# Swapping side chains on a minibinder for ribonuclease P protein

The target, ribonuclease P protein component from an Omnitrophica bacterium: MTKGSFTRKEHLKKNSLIRAVFDKGTPLKAKFITVYILKRKTDTQPNRVAFIIRKRLCDKRAVLRNRFRRVLREAYRRRKHLLSGGHDLIILGATIKKDTKSPVIERELRDVFKKYCKK

The starting 77-residue minibinder: QESREALRRNFRRAWRYMVRLMRRLARRSRRRMRRREYENLRDDLLDIYAEGIENGESVEEIQEKFRRRAEEFKREQ

Folding the sequences together gives this model.
């Protein structure tokens, strides 16, 4: 069991894989984030995730964008145990505000993952 | 169903356009044109793609938005 770590193999990096998540994944919208989830068919490897921050949220400031990515990553790290392995995810920061903290996003992820798993 | 497959084919065309555009802009910049700049551009294009799919936009509409963002990026250089 990981201690809430986030390793290199958990990063969704390849463009073709990211496209597949957008094209074929299940979109789940919450207040501050939208999560796209695609179950891999025959793969038991760890889940992989990409964090995307909408331009409007950061007003071109790279520091804010990096901070928002860290907020999403931290929230994911704490709640990823709710989703079994073999998934590729995109977590899009859609309406995150400057003062939004990871516990808020963490609760949204919990709700999204529970909704996804009920299906 | 044929319509679902046609939709996927259309989105794949827009995606390939985006990837080629990113490669061209990266080559033009040469040096690590600031990893943050590249990441911000990529996020913007991915956002355009995701909204286009969600809103059922045509490939041409999505590609035009990619072009406009790429032109913005060039001017920022």
């Amino acid at each position: 069991m990981t201690k809430g770590s986030f390793t290199r193999k958990e990063h969704l990096k390849k463009n073709s894989l990211i496209r597949a998540v957008f094209d074929k994944g299940t979109p789940l919208k919450a207040k501050f984030i939208t999560v796209y989830i695609l179950k891999r068919k025959t793969d038991t490897q760890p889940n992989r995730v990409a964090f995307i921050i909408r331009k409007r949220l950061c007003d071109k400031r790279a520091v804010l964008r990096n901070r928002f990515r860290r907020v999403l990553r931290e929230a994911y790290r704490r709640r990823k145990h709710l989703l079994s392995g073999g998934h590729d995810l995109i977590i899009l920061g859609a309406t995150i505000k400057k003062d939004t903290k990871s516990p808020v996003i963490e609760r949204e992820l919990r709700d999204v993952f529970k909704k996804y798993c009920k299906k | 169903q044929e319509s679902r497959e046609a939709l996927r084919r259309n989105f794949r065309r827009a995606w390939r356009y985006m990837v080629r555009l990113m490669r061209r802009l990266a080559r033009r910049s040469r040096r690590r044109m600031r990893r943050r700049e590249y990441e911000n551009l990529r996020d913007d294009l991915l956002d355009i793609y995701a909204e286009g799919i969600e809103n059922g936009e045509s490939v041409e509409e999505i590609q035009e938005k990619f072009r406009r963002r790429a032109e913005e990026f060039k001017r920022e250089q």

The target site combines a nonpolar patch (Ile18, Phe22, Ile52) with many basic side chains, including Arg54 and Lys55 in a loop and Arg65 and Arg69 on a helix. The binder meets it mainly through its second helix.

All structures and effects on binding here are a model's predictions, and none is measured. Each mutant is compared with the parent sequence, the best design so far. Swaps always name binder positions.

## 1. D43N

Problem: Binder Asp43, on helix 2, lies against target Ile52 and forms a salt bridge with Arg69. What does D43N do?

Solution: Predicted binding is much stronger, and this mutant becomes the parent sequence. Asn43 hydrogen-bonds to target Arg69 and the Ile53 backbone, and rests against Arg65. An amide can donate hydrogen bonds as well as accept them, so it probably suits this spot better than a carboxylate.

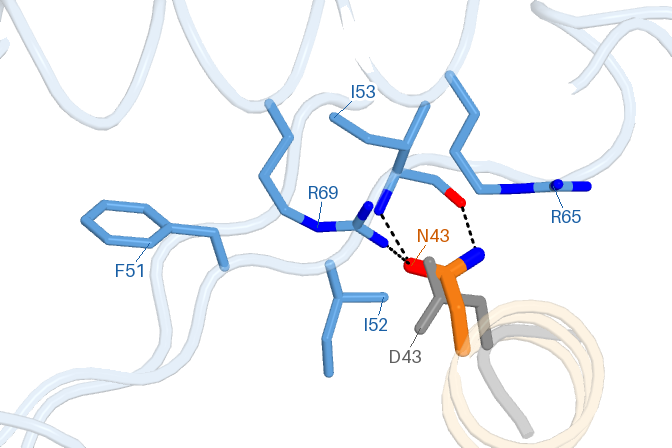
D43N beside target Ile53, Arg65 and Arg69, with the old side chain gray, the new one orange and target residues blue. The close-ups each come from a single predicted structure, whose polar contacts are dashed; the text goes by what most predictions agree on, which may be fewer bonds.

## 2. D47S, E54D, R69H

Problem: Binder Asp47 and Glu54 pair with target Arg54, and also hydrogen-bond to the Lys55 backbone and Tyr36, respectively. Binder Arg69 grazes Lys55. How do D47S, E54D and R69H fare?

Solution: Predicted binding is weaker. The hydrogen bonds survive, and His69 adds one to target Lys55. Both salt bridges to Arg54 disappear, however, and their joint loss may be the cost.

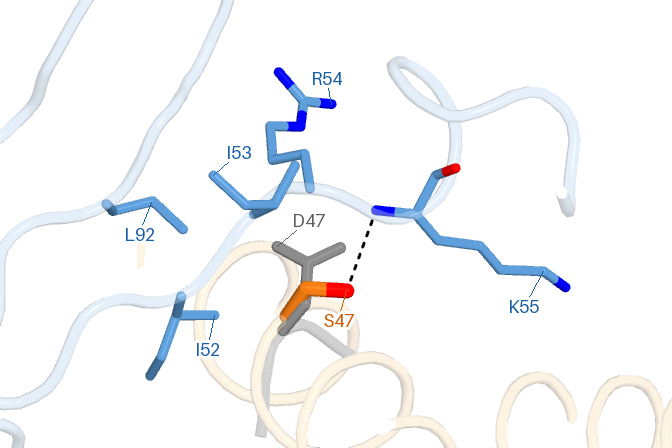
D47S near target Arg54 and Lys55.

## 3. N43S, D47A, Y49N

Problem: Binder Asn43 and Asp47 hydrogen-bond to the target backbone, while Tyr49 touches target Phe22 and Asp23. What follows from N43S, D47A and Y49N?

Solution: Predicted binding is about the same, and the parent sequence stays. Ser43 and Ala47 lose those bonds, and Asn49 has no lasting contact. Compensation may come from helix 1, where Phe11 now meets target Phe22 and Arg12 pairs with Asp23.

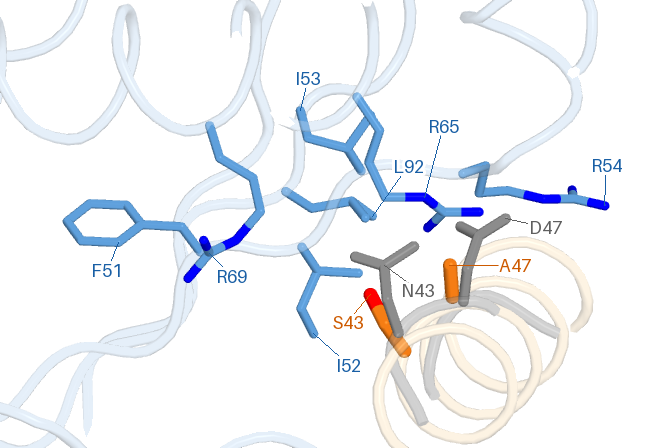
N43S and D47A near target Ile53, Arg54 and Arg65.

## 4. R12K, N40Y, D47E

Problem: Binder Arg12 sits near the like charge of target Arg19, Asn40 hydrogen-bonds to Arg65, and Asp47 pairs with Arg54. What about R12K, N40Y and D47E?

Solution: The mutant's predicted binding is much weaker. Glu47 keeps the old contacts and Lys12 only brushes target Arg19. Tyr40 presses on target Ala62 and Arg65, while Asn43 loses Arg65 and Arg69, suggesting that the ring crowds its neighbor.

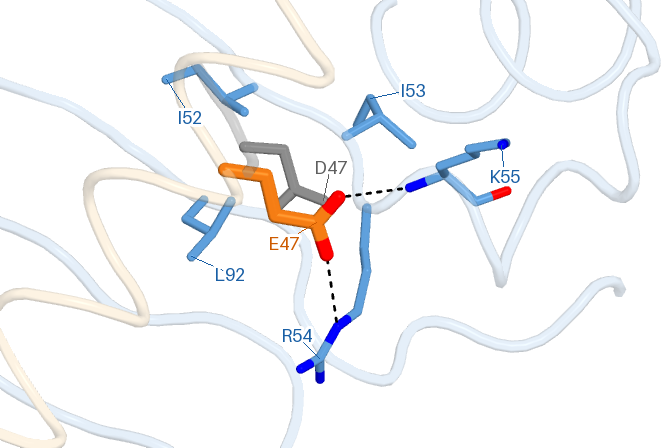
D47E near target Arg54 and Lys55.

## 5. W15Q, D47Q, A50F

Problem: Binder Trp15 covers target Asn15, Ile18 and Arg19, Asp47 pairs with Arg54, and Ala50 touches Phe22. What happens with W15Q, D47Q and A50F?

Solution: Predicted binding is far weaker, and the binder cannot be placed reliably. Removing one ring while adding another at a close contact could spoil the fit, but no swap can be singled out.

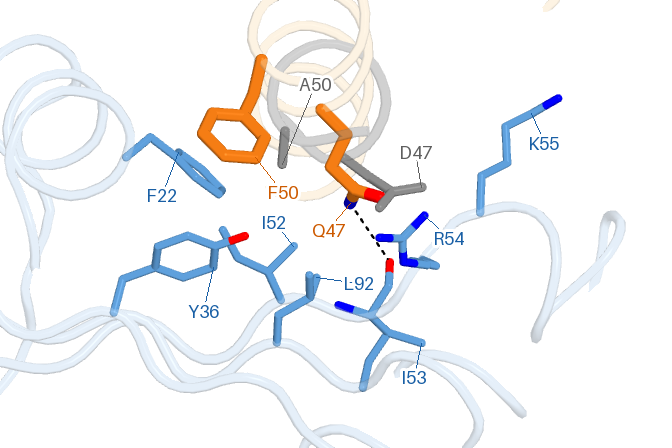
D47Q and A50F near target Phe22 and Arg54.

## 6. Y38F

Problem: Binder Tyr38, on helix 2, has no lasting target contact. Does Y38F matter?

Solution: Predicted binding is essentially unchanged, so the swap is not kept. Phe38 also stays clear of the target, which presumably has no use for the hydroxyl.

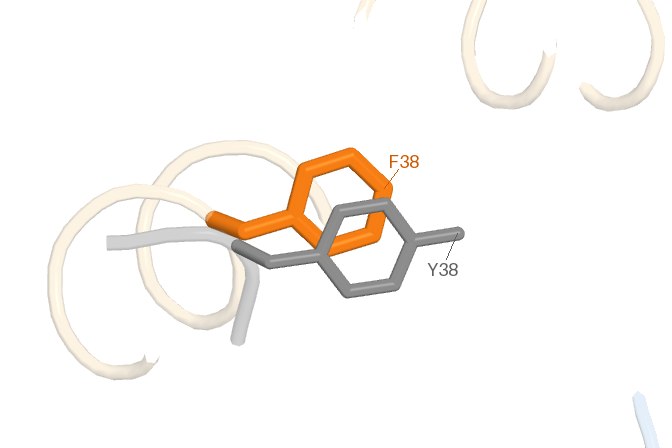
Y38F, with no target residue close enough to draw.

## 7. R42K, A50F, E51D

Problem: Binder Arg42 hydrogen-bonds to target Asn15 and the Lys13 backbone, Ala50 touches Phe22, and Glu51 meets Arg54 and Arg56. How do R42K, A50F and E51D fare?

Solution: The result is weaker predicted binding. Lys42 keeps both bonds, and Asp51 pairs with both target arginines. Phe50 lies on target Phe22, but binder Tyr49 loses Phe22 and Asp23, perhaps displaced by the added ring.

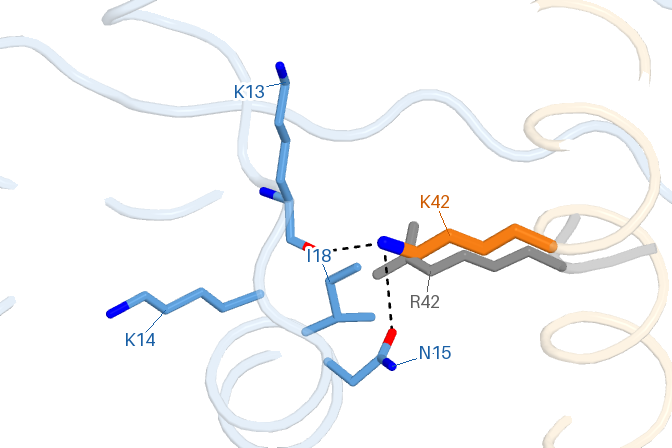
R42K near target Lys13 and Asn15.

## 8. R8K, R36L, L46P

Problem: Binder Arg8 hydrogen-bonds to the target's Asp23 backbone, Arg36 grazes Asn66, and Leu46 nestles against Ile18 and Ile52. What do R8K, R36L and L46P do?

Solution: Predicted binding is much weaker, with no dependable bound arrangement. Proline is the likeliest cause, since it lacks the backbone NH a helix needs and replaces a central nonpolar contact.

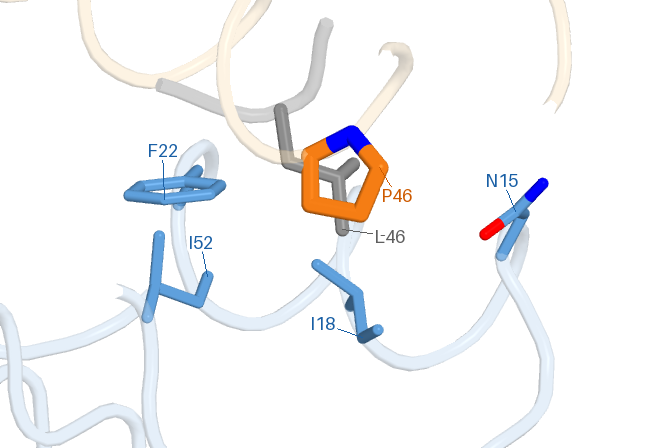
L46P near target Ile18 and Ile52.

## 9. N43R, E54Q, E72Q

Problem: Binder Asn43 bonds to target Ile53 and Arg69, Glu54 meets Tyr36 and Arg54, and Glu72 skims Lys55 and Lys60. What comes of N43R, E54Q and E72Q?

Solution: Predicted binding is far weaker, and the binder's position is uncertain. Every swap makes the binder more positive against a basic surface, and Arg43 would plausibly repel target Arg65 and Arg69.

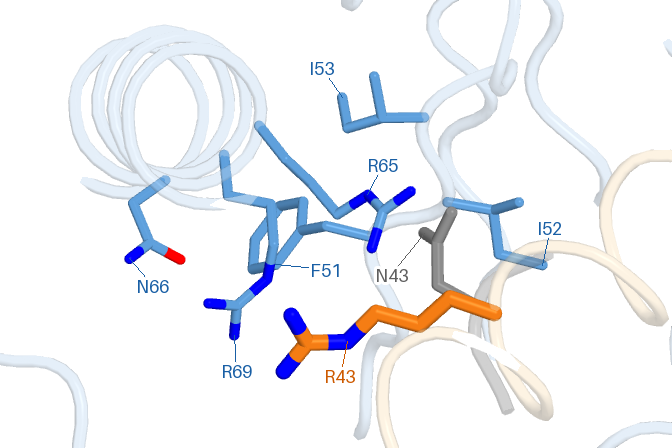
N43R near target Arg65 and Arg69.

## 10. W15Y, D44Y, D47Y

Problem: Binder Trp15 rests on target Asn15, Ile18 and Arg19, while Asp44 and Asp47 pair with Arg65 and Arg54, respectively. What if W15Y, D44Y and D47Y are combined?

Solution: No trustworthy complex emerges, and predicted binding is much weaker. Bulky rings in place of the short acids may keep helix 2 from seating, though W15Y could contribute.

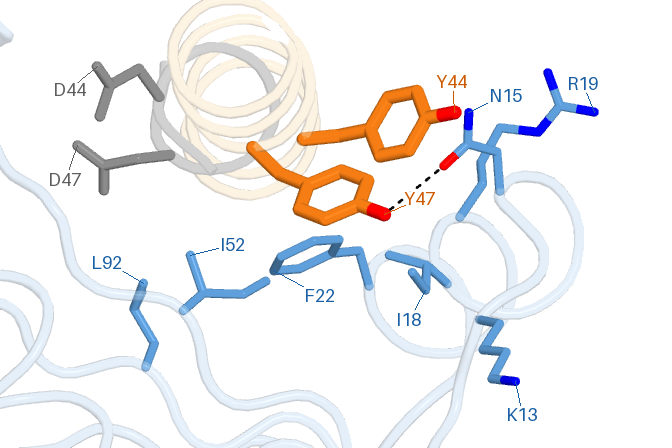
D47Y and D44Y, with target Ile18, Phe22 and Ile52.

## 11. W15F, N55K, I62L

Problem: Binder Trp15 lies across target Asn15, Ile18 and Arg19, whereas Asn55 and Ile62 make no lasting target contact. How do W15F, N55K and I62L fare?

Solution: Predicted binding is stronger, and all three swaps enter the parent sequence. Phe15 keeps target Asn15 and Arg19, while Lys55 and Leu62 stay off the interface. Binder Val19 now reaches target Asn15, and binder Ile53 reaches Phe22. The smaller ring may let the helices settle closer, although its effect is not isolated.

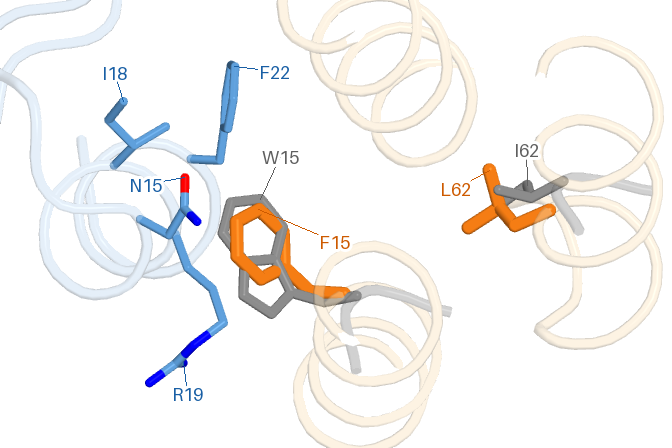
W15F and I62L, with target Asn15, Ile18 and Arg19.

## 12. R8G, N43H, D47N

Problem: Binder Arg8, Asn43 and Asp47 hydrogen-bond to the target backbone at Asp23, Ile53 and Lys55, respectively. What is the effect of R8G, N43H and D47N?

Solution: Here predicted binding is much weaker. His43 and Asn47 both bond to the target's Ile53 backbone, but the links to Arg69 and Lys55 and the Arg54 salt bridge vanish. Gly8 hardly reaches target Asp23. Histidine may fit less well than asparagine, and glycine may loosen helix 1.

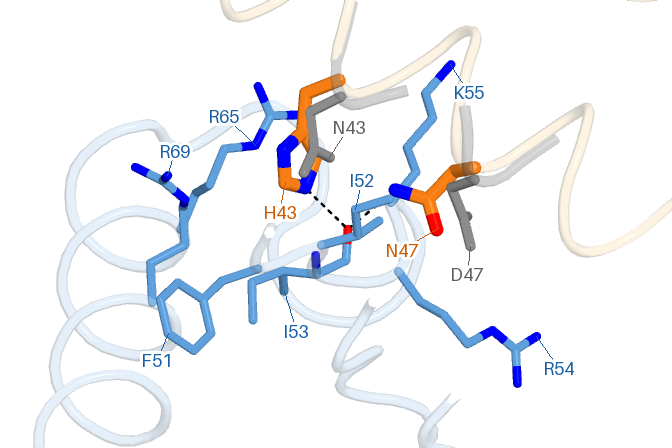
N43H and D47N near target Ile53, Arg54 and Arg69.

## 13. R4E, R42H, D47A

Problem: Binder Arg4 has no lasting target contact, Arg42 bonds to target Lys13 and Asn15, and Asp47 holds Arg54 and Lys55. What do R4E, R42H and D47A bring?

Solution: This mutant has stronger predicted binding and becomes the parent sequence. Glu4 stays clear of the target, His42 keeps the bond to Asn15, and Ala47 makes only glancing contacts. Binder Phe15 gains target Ile18, while binder Arg12 and Glu54 pair with Asp23 and Lys29, respectively. Lower positive charge and a compact, helix-friendly alanine may both help.

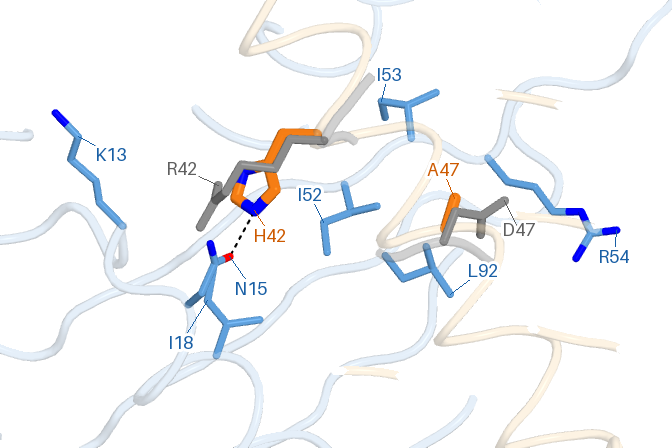
D47A and R42H near target Asn15, Ile52 and Arg54.

## 14. F15W, L46T, E54Y

Problem: Binder Phe15 covers target Asn15, Ile18 and Arg19, Leu46 contacts Ile18 and Ile52, and Glu54 pairs with Lys29. How do F15W, L46T and E54Y fare?

Solution: Predicted binding is far weaker, although Trp15 keeps those contacts and adds a hydrogen bond to the target's Asn15 backbone. Thr46 trades target Ile18 for Phe22, and the salt bridges to Lys29 and Asp23 go. The small, polar threonine probably fills the nonpolar patch poorly.

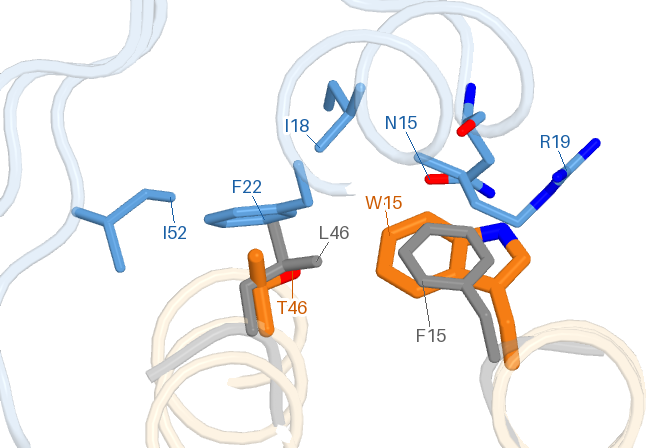
F15W and L46T near target Ile18, Phe22 and Ile52.

## 15. R8Q, F15Y, N43R

Problem: Binder Arg8 brushes target Asp23, Phe15 sits on Asn15, Ile18 and Arg19, and Asn43 bonds to Ile53 and Arg69. What happens with R8Q, F15Y and N43R?

Solution: Predicted binding is much weaker, and the complex cannot be modelled with confidence. Repulsion between Arg43 and the target's arginines is again plausible, but Tyr15 has also appeared in a much weaker mutant.

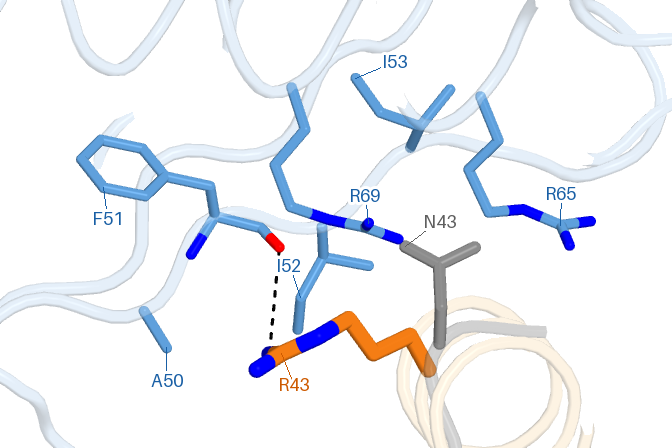
N43R near target Ile53, Arg65 and Arg69.

## 16. V19H, N40Q, Y49M

Problem: Binder Val19 touches target Asn15, Asn40 bonds to Arg65, and Tyr49 leans on Phe22. What follows from V19H, N40Q and Y49M?

Solution: Predicted binding ends up far weaker. His19 loses contact, while Gln40 and Met49 keep their partners. Binder Asn43 loses target Arg65 and Arg69, as it does beside Tyr40, hinting that larger residues at position 40 disturb it.

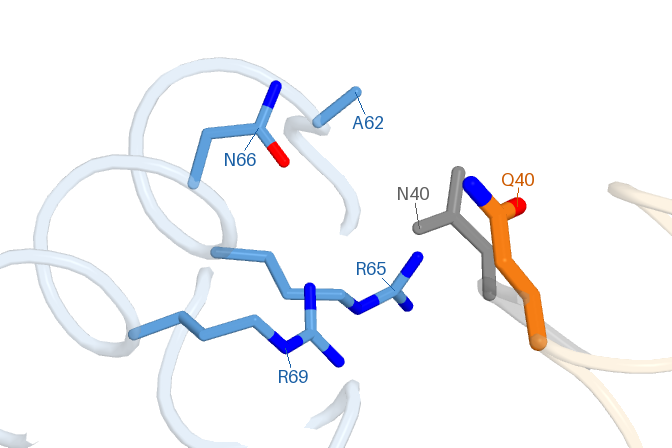
N40Q near target Arg65 and Arg69.

## What this target wants

The best design is mutant 13, carrying R4E, W15F, R42H, D43N, D47A, N55K and I62L. Its predicted binding is much stronger than the starting design's.

Its sequence: QESEEALRRNFRRAFRYMVRLMRRLARRSRRRMRRREYENLHNDLLAIYAEGIEKGESVEELQEKFRRRAEEFKREQ

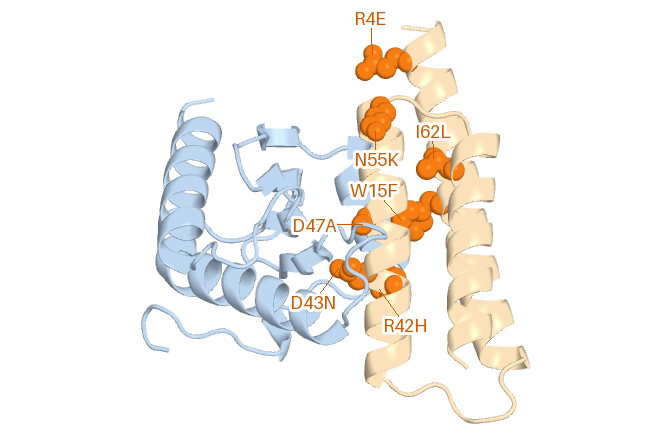
The final complex, with the target pale blue, the binder pale orange and side chains that differ from the start as orange spheres.

The predictions most clearly favor a small neutral amide at binder position 43, hydrogen-bonding to target Arg69 and the Ile53 backbone. Binder Asn40 and Asp44 support it by holding target Arg65.

Other preferences are less certain because those swaps come in groups. Binder Phe15, Leu46, Tyr49, Ala50 and Ile53 supply nonpolar surface for target Ile18, Phe22 and Ile52. At the edges, binder His42 hydrogen-bonds to target Asn15, and binder Glu54 and Glu72 pair with target Lys29 and Lys60. Position 47 can do without an acid, as alanine serves there.

The predictions argue against arginine or histidine at 43, proline or threonine at 46, and larger side chains at 40, 44, 47 and 50.